# Editing a nanobody against the helical face of KhpA

The starting design is a nanobody that sits against the helices of KhpA, an RNA-binding protein from Bradymonadales.

Target sequence: MSNHTPEDALNSYVDLVRFLASSLLDEDVEFEVRGQTLRDQLRIELAVEESHRGRVIGRGGRIARAMRTLVEAAAVPNHLPVVIDIVD

Starting design: QVQLQESGGGLVQPGGSLRLSCAASGFTVSDAVMSWVRQAPGEGREWVSSISKSGRKLYYADSVKGRFTIARDNVKNTLYLLMDSLKSDDTAVYYCAKLDIDVEEGEIKVYWGQGTQVTVSS

Structure prediction before any mutation:
């Protein structure tokens, strides 16, 4: 039944990044996660104020890399590379 | 030691309802971010819902918003997922998850339960 389009994969990845961000940031910190299907990639933007961005990037970028690893390990059928950008 | 035991899954008709339970031990559910994650056969894991330590911030995947409700009972140390208006696409193994984040060490560790099968079939 379920036909996994790039949009289906994107939605699943956005959901996962949103969950991870909500776990990394304090409860009162506002953030937004947006997804975009591009010709050659799925782009996920995690928008959070500069003062809180360290929580989602981590020392040496270790948290950001962990998030990418978990997203890529969520084995939703998808043939496009996934990019996660942390923005304001 | 962290243990998570899910129950309440089963076979249900489309449009039906189920309540999943996750009995936790080795930690207090209100001291952790708790989540429900599902995995359909041959597919990746999809985060369904999360509840913050305080219980004031709730998260739902768009695919389940308006149909599923996450809740917890701090006295029973139990996490719940109330599922309404079930569809065939909801068929999956549902896992309770405790997220343990160490920002200083840069680690994200997820403790998983054993899972409970939900099957929505006419």
């Amino acid at each position: 039944m379920s036909n996994h389009t790039p949009e289906d994969a994107l939605n699943s990845y956005v959901d996962l990044v949103r969950f991870l961000a909500s776990s990394l940031l304090d409860e009162d910190v506002e953030f937004e996660v947006r997804g975009q299907t591009l010709r050659d990639q799925l782009r996920i933007e995690l928008a959070v104020e500069e003062s809180h961005r360290g929580r989602v990037i981590g020392r040496g970028g270790r948290i950001a890399r962990a998030m990418r690893t978990l997203v890529e390990a969520a084995a939703v059928p998808n043939h496009l590379p996934v990019v996660i950008d942390i923005v304001d | 030691q962290v243990q998570l035991q899910e129950s309440g899954g089963g076979l249900v008709q489309p449009g039906g309802s189920l309540r999943l339970s996750c009995a936790a031990s080795g930690f207090t559910v209100s001291d952790a971010v708790m989540s429900w994650v599902r995995q359909a056969p041959g597919e990746g894991r999809e985060w369904v819902s999360s509840i913050s330590k305080s219980g004031r911030k709730l998260y739902y995947a768009d695919s389940v918003k308006g149909r599923f409700t996450i809740a917890r009972d701090n006295v029973k140390n139990t996490l719940y997922l109330l599922m309404d208006s079930l569809k065939s696409d909801d068929t999956a193994v549902y896992y309770c998850a405790k997220l343990d984040i160490d920002v200083e060490e840069g680690e994200i560790k997820v403790y998983w339960g054993q899972g409970t099968q939900v099957t929505v079939s006419s």

All structures here are computed, and each verdict on binding is a prediction from a modeled interface rather than a measurement. Numbering runs sequentially along each chain, with no antibody scheme.

The binder's V33, S35, W47, S50, Y59 and L99 gather around target F19. CDR2 meets target E27 through S52, S54 and K57, while CDR3 reaches target L24, R62, A66 and L70.

## Around target F19

The first design carries S50T, at a CDR2 serine that rests against target F19. When it comes to this edit, predicted binding gets worse. The model finds no dependable placement for the binder, perhaps because the added methyl group lacks room. S50 stays.

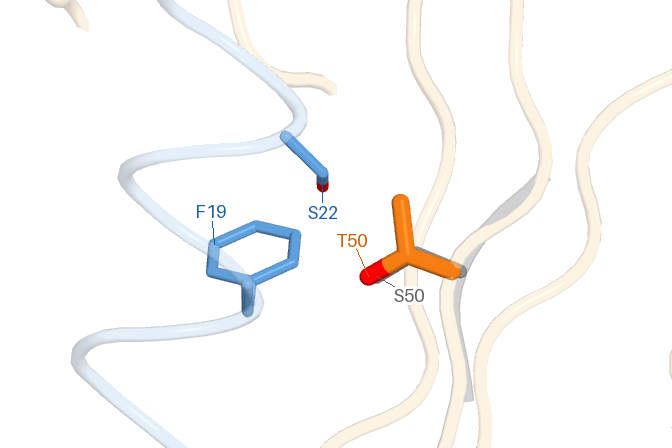
S50T laid onto the earlier pose near target F19 and S22, with the old side chain gray, the new one orange and target residues blue. Here and below, any dashes link polar atoms that lie close in one sampled model; a bond that most other predictions lack is treated as absent in the text.

S35A removes the hydroxyl from a CDR1 serine that also touches target F19. Should the binder carry it, its affinity is predicted to rise. A35 makes no lasting target contact, but binder W47 gains one with target A74. Alanine may suit these nonpolar surroundings better, though the contacts do not settle why. This becomes the working design.

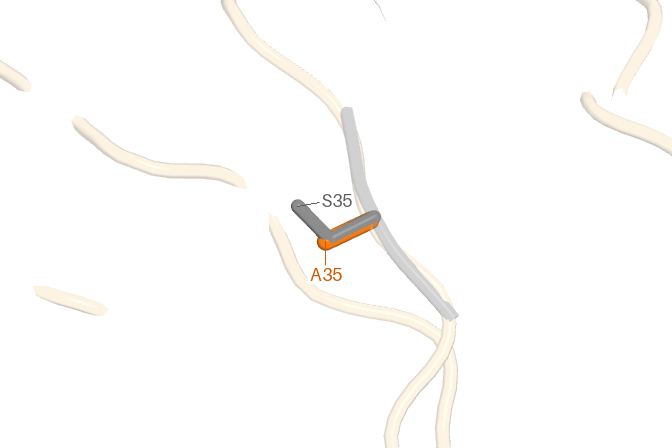
S35A, with the old binder laid onto the new pose and no target residue close enough to draw.

The next design combines L99Y, V103D and E105R in CDR3. In the working design, L99 grazes target L20 and L70, V103 grazes target R55, and the backbone of E105 hydrogen-bonds to target R62. Modeled together, the edits appear to enhance binding.

Y99 lies against target F19 and L20, D103 forms a salt bridge with target R55, and R105 only brushes target R62. The pose shifts, moving binder W47 from target L70 and A74 to D15 and F19. Aromatic packing and the new charge pair are both plausible causes, but no edit can be credited alone. All three are carried forward.

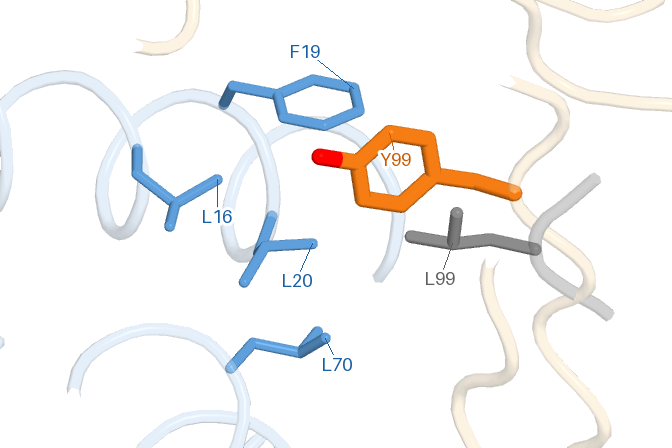
L99Y with target L16, F19, L20 and L70.

Y59Q, R105K and I108H come together. Y59 rests on target F19 and S22, R105 brushes target R62, and I108 covers target A66 and L70. Once these edits are introduced, the predicted interaction weakens sharply, and no reliable pose emerges. Trading two largely nonpolar packing residues for more polar ones may be responsible. None of the edits is kept.

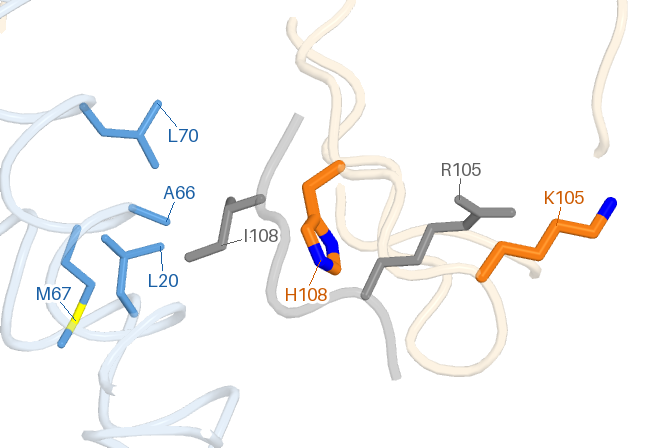
I108H and R105K laid onto the earlier pose, with target L20, A66, M67 and L70.

Y99W enlarges the CDR3 ring that sits against target F19 and L20. This variant is predicted to leave the binder less able to bind. W99 keeps those neighbors and adds target L16, S23 and L70. Other contacts rearrange: binder S54 gains a hydrogen bond to target E27, but binder R45 loses its backbone bond to target A74, and binder Y59 trades target S22 for R18. The larger ring may unsettle the surrounding fit, so more contact need not mean a better design. Y99 stays.

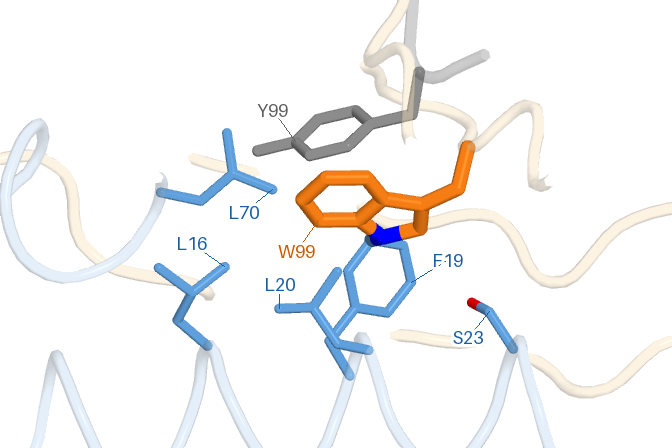
Y99W with target L16, F19, L20, S23 and L70.

## CDR3 and the adjoining CDR2 strand

E107L replaces a CDR3 glutamate that just reaches target I63. Its predicted effect on binding is strongly detrimental, and the binder cannot be placed with confidence. So faint a contact does not explain the loss, though the acidic group may support the loop's shape or favor exposure to water. The edit is dropped.

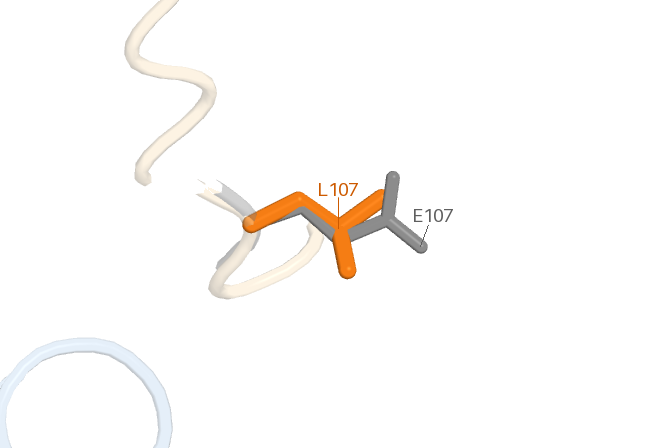
E107L, with no target residue close enough to draw.

S50W puts a large ring where serine meets target F19. With this edit, predicted binding gets much worse, and the pose is uncertain. As with threonine, crowding is a likely reason: an aromatic neighbor helps only if there is space to pack against it. The working design keeps serine.

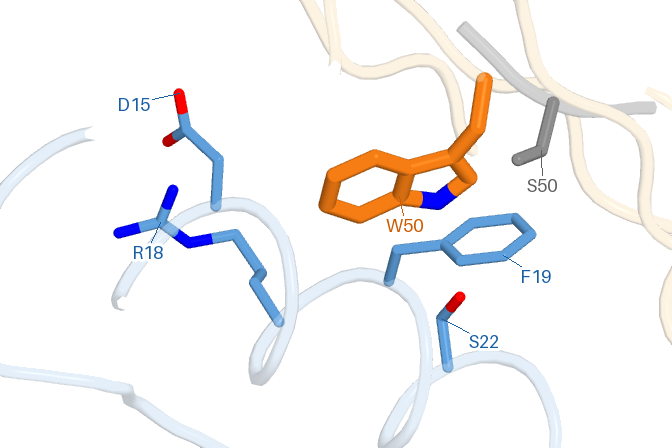
S50W with target D15, R18, F19 and S22.

I101A shortens the CDR3 side chain that leans on target L24. Should the binder carry it, its affinity is expected to fall steeply. No trustworthy pose results. Alanine probably cannot reach the leucine, which would cost the loop a hydrophobic anchor. I101 is retained.

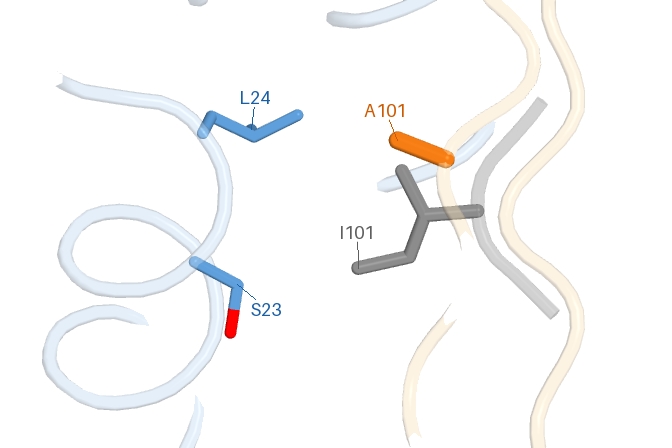
I101A with target S23 and L24.

E107D shortens the glutamate that grazes target I63 while keeping its charge. As modeled, it appears to enhance binding. D107 touches target I63 and A66 only lightly, but binder I108 now packs against target I63 and binder V110 against target L70. The backbone bond from binder R45 moves from target A74 to A73. The shorter acid may let nearby hydrophobic residues settle onto the helix. E107D joins the working design.

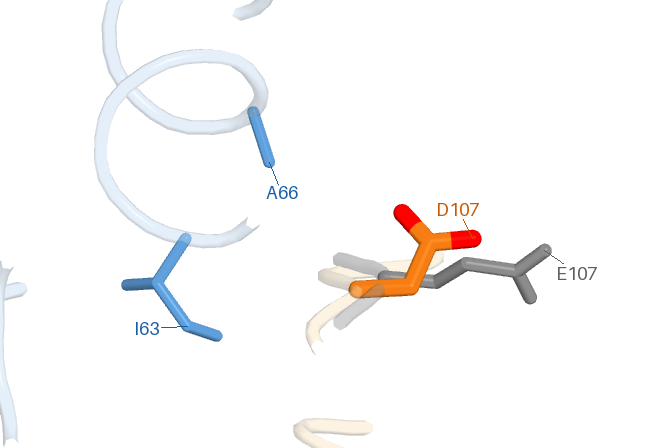
E107D with target I63 and A66.

## CDR2 near target E27

S54H, K57V and D107G are tried together. S54 now has no stable target contact, K57 lies along target E27, and D107 skims target I63 and A66. Once they are introduced, the modeled interaction weakens greatly, with no convincing pose. Losing the lysine could matter, as could swapping the acid for a flexible glycine, but the effects cannot be separated. All three are discarded.

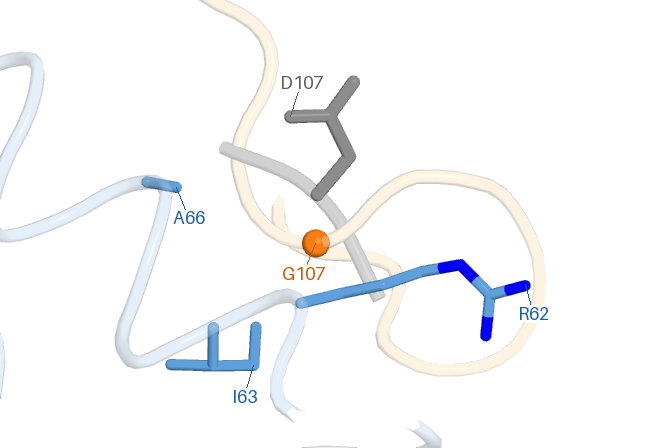
D107G with target R62, I63 and A66.

S54R alone changes that same serine, which holds no steady contact with the target. The variant is predicted to be less able to bind. R54 finds no lasting partner either, even with the acidic target E27 nearby, so the contacts leave the decline unexplained. S54 remains.

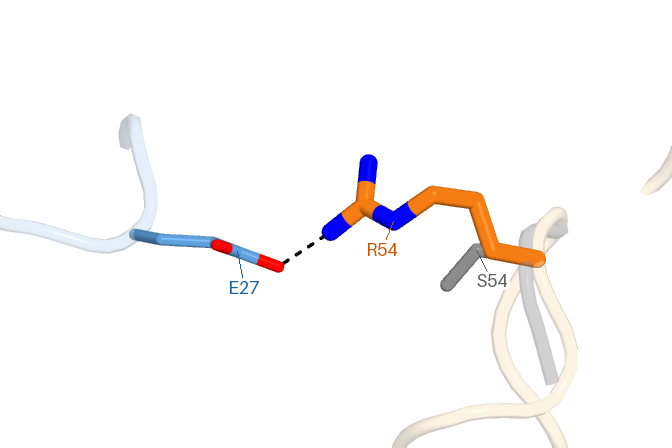
S54R with target E27.

K57T replaces the lysine lying against target E27. Its computed effect on binding is severely detrimental. T57 scarcely reaches the glutamate, and hydrogen bonds from binder R45 to target A73 and from binder Y59 to target S22 disappear. Lysine's length and positive charge probably suit this acidic loop residue. K57 is kept.

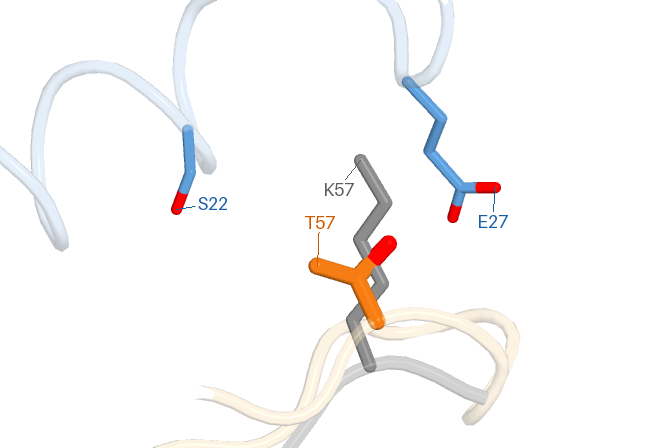
K57T with target S22 and E27.

## CDR2 along target F19 and S22, and the CDR3 flank

Another design combines Y59E, D103Y and R105S. Y59 packs against target F19 and S22 and hydrogen-bonds to the latter, D103 pairs with target R55, and R105 brushes target R62. When it comes to this set, predicted binding stays about where it was.

E59 keeps the hydrogen bond but loses the packing. Y103 gives up the salt bridge, instead lying against target L24 and R55 and hydrogen-bonding to the backbone of target S23 and L24. S105 still only brushes target R62. Gains at binder position 103 may offset losses at 59. The working design is unchanged.

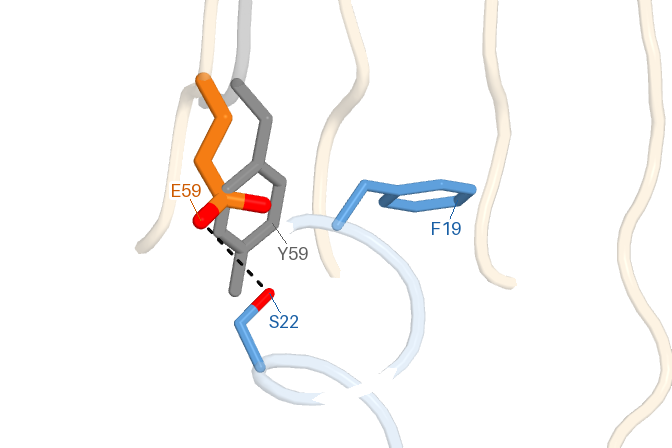
Y59E with target F19 and S22.

S50Y keeps a hydroxyl on the residue touching target F19 but mounts it on a ring. Should the binder carry it, its affinity is predicted to fall a long way. Its placement becomes unreliable, as with threonine and tryptophan, again suggesting a site too tight for anything larger than serine. The edit is set aside.

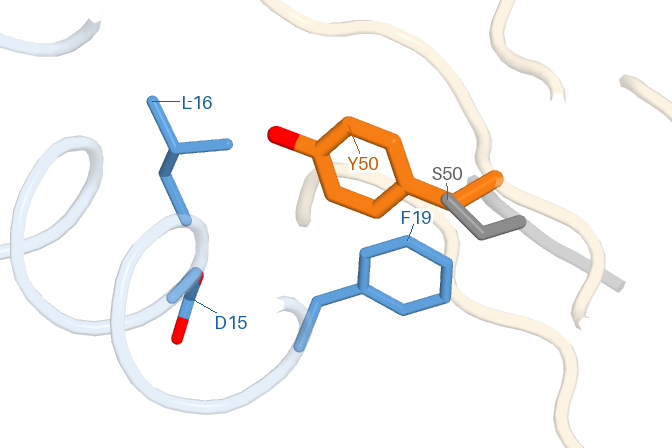
S50Y with target D15, L16 and F19.

K57N, Y59L and I108R span both loops. K57 contacts target E27, Y59 engages target F19 and S22, and I108 rests on target I63 and A66. Modeled together, they appear to impair binding badly, and no dependable pose is found. A charge facing a nonpolar helix surface, a shorter side chain at 57 and a missing ring at 59 could each contribute. None is carried forward.

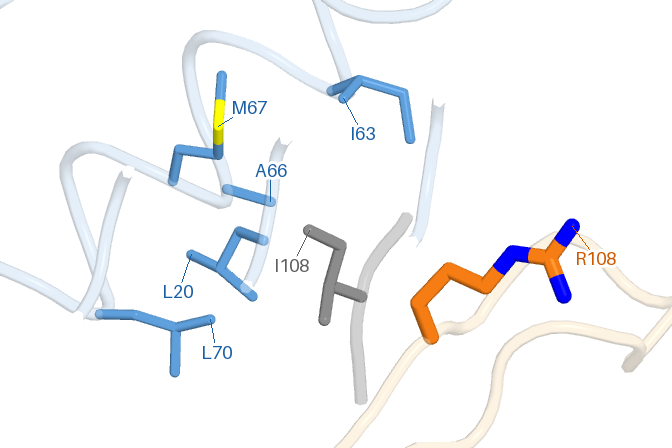
I108R laid onto the earlier pose, with target L20, I63, A66, M67 and L70.

Y59N changes only the tyrosine that covers target F19 and S22 and hydrogen-bonds to the serine. Once it is introduced, the predicted interaction weakens drastically. N59 retains the hydrogen bond but neither packing contact. Binder K57 gains a bond to the backbone of target L25, and binder R45 shifts back to target A74. The ring's packing seems to be what matters, and the earlier design with E59 may have been cushioned by its other edits. Y59 stays.

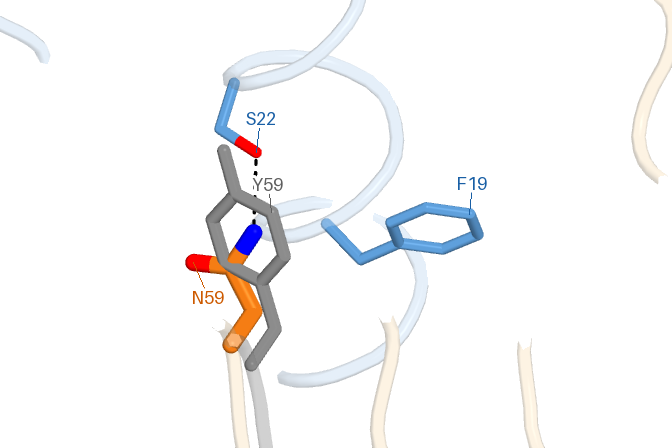
Y59N with target F19 and S22.

## The whole interface

The best design carries S35A, L99Y, V103D, E105R and E107D. It is predicted to bind far better than the start, with moderate confidence in the modeled interface.

Final design: QVQLQESGGGLVQPGGSLRLSCAASGFTVSDAVMAWVRQAPGEGREWVSSISKSGRKLYYADSVKGRFTIARDNVKNTLYLLMDSLKSDDTAVYYCAKYDIDDERGDIKVYWGQGTQVTVSS

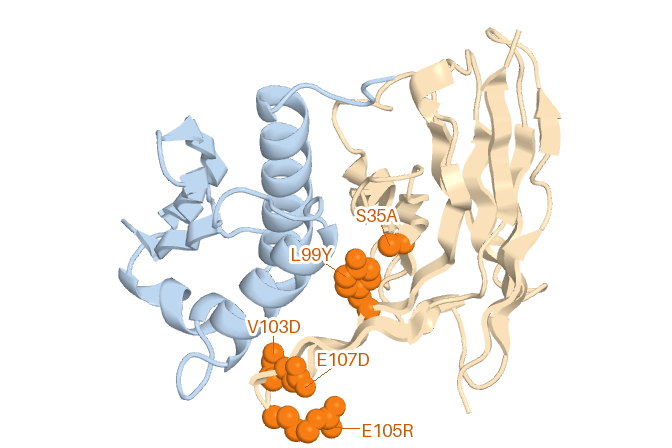
The final complex, with the target pale blue, the binder pale orange and side chains that differ from the start as orange spheres.

The predictions favor a binder that surrounds target F19 with the rings of W47, Y59 and Y99, while keeping small residues at 35 and 50. In CDR3 they favor hydrophobic I101, I108 and V110 against target L24, I63, A66 and L70, with a short acid at binder position 107. At the edges, binder R56 and K57 complement target E27. Binder D103 pairs with target R55, although tyrosine is tolerated there in one combination.

The predictions argue against added bulk at binder position 50, tryptophan at 99, arginine at 54, leucine at 107, shortening K57 or I101, and removing the Y59 ring without compensation elsewhere.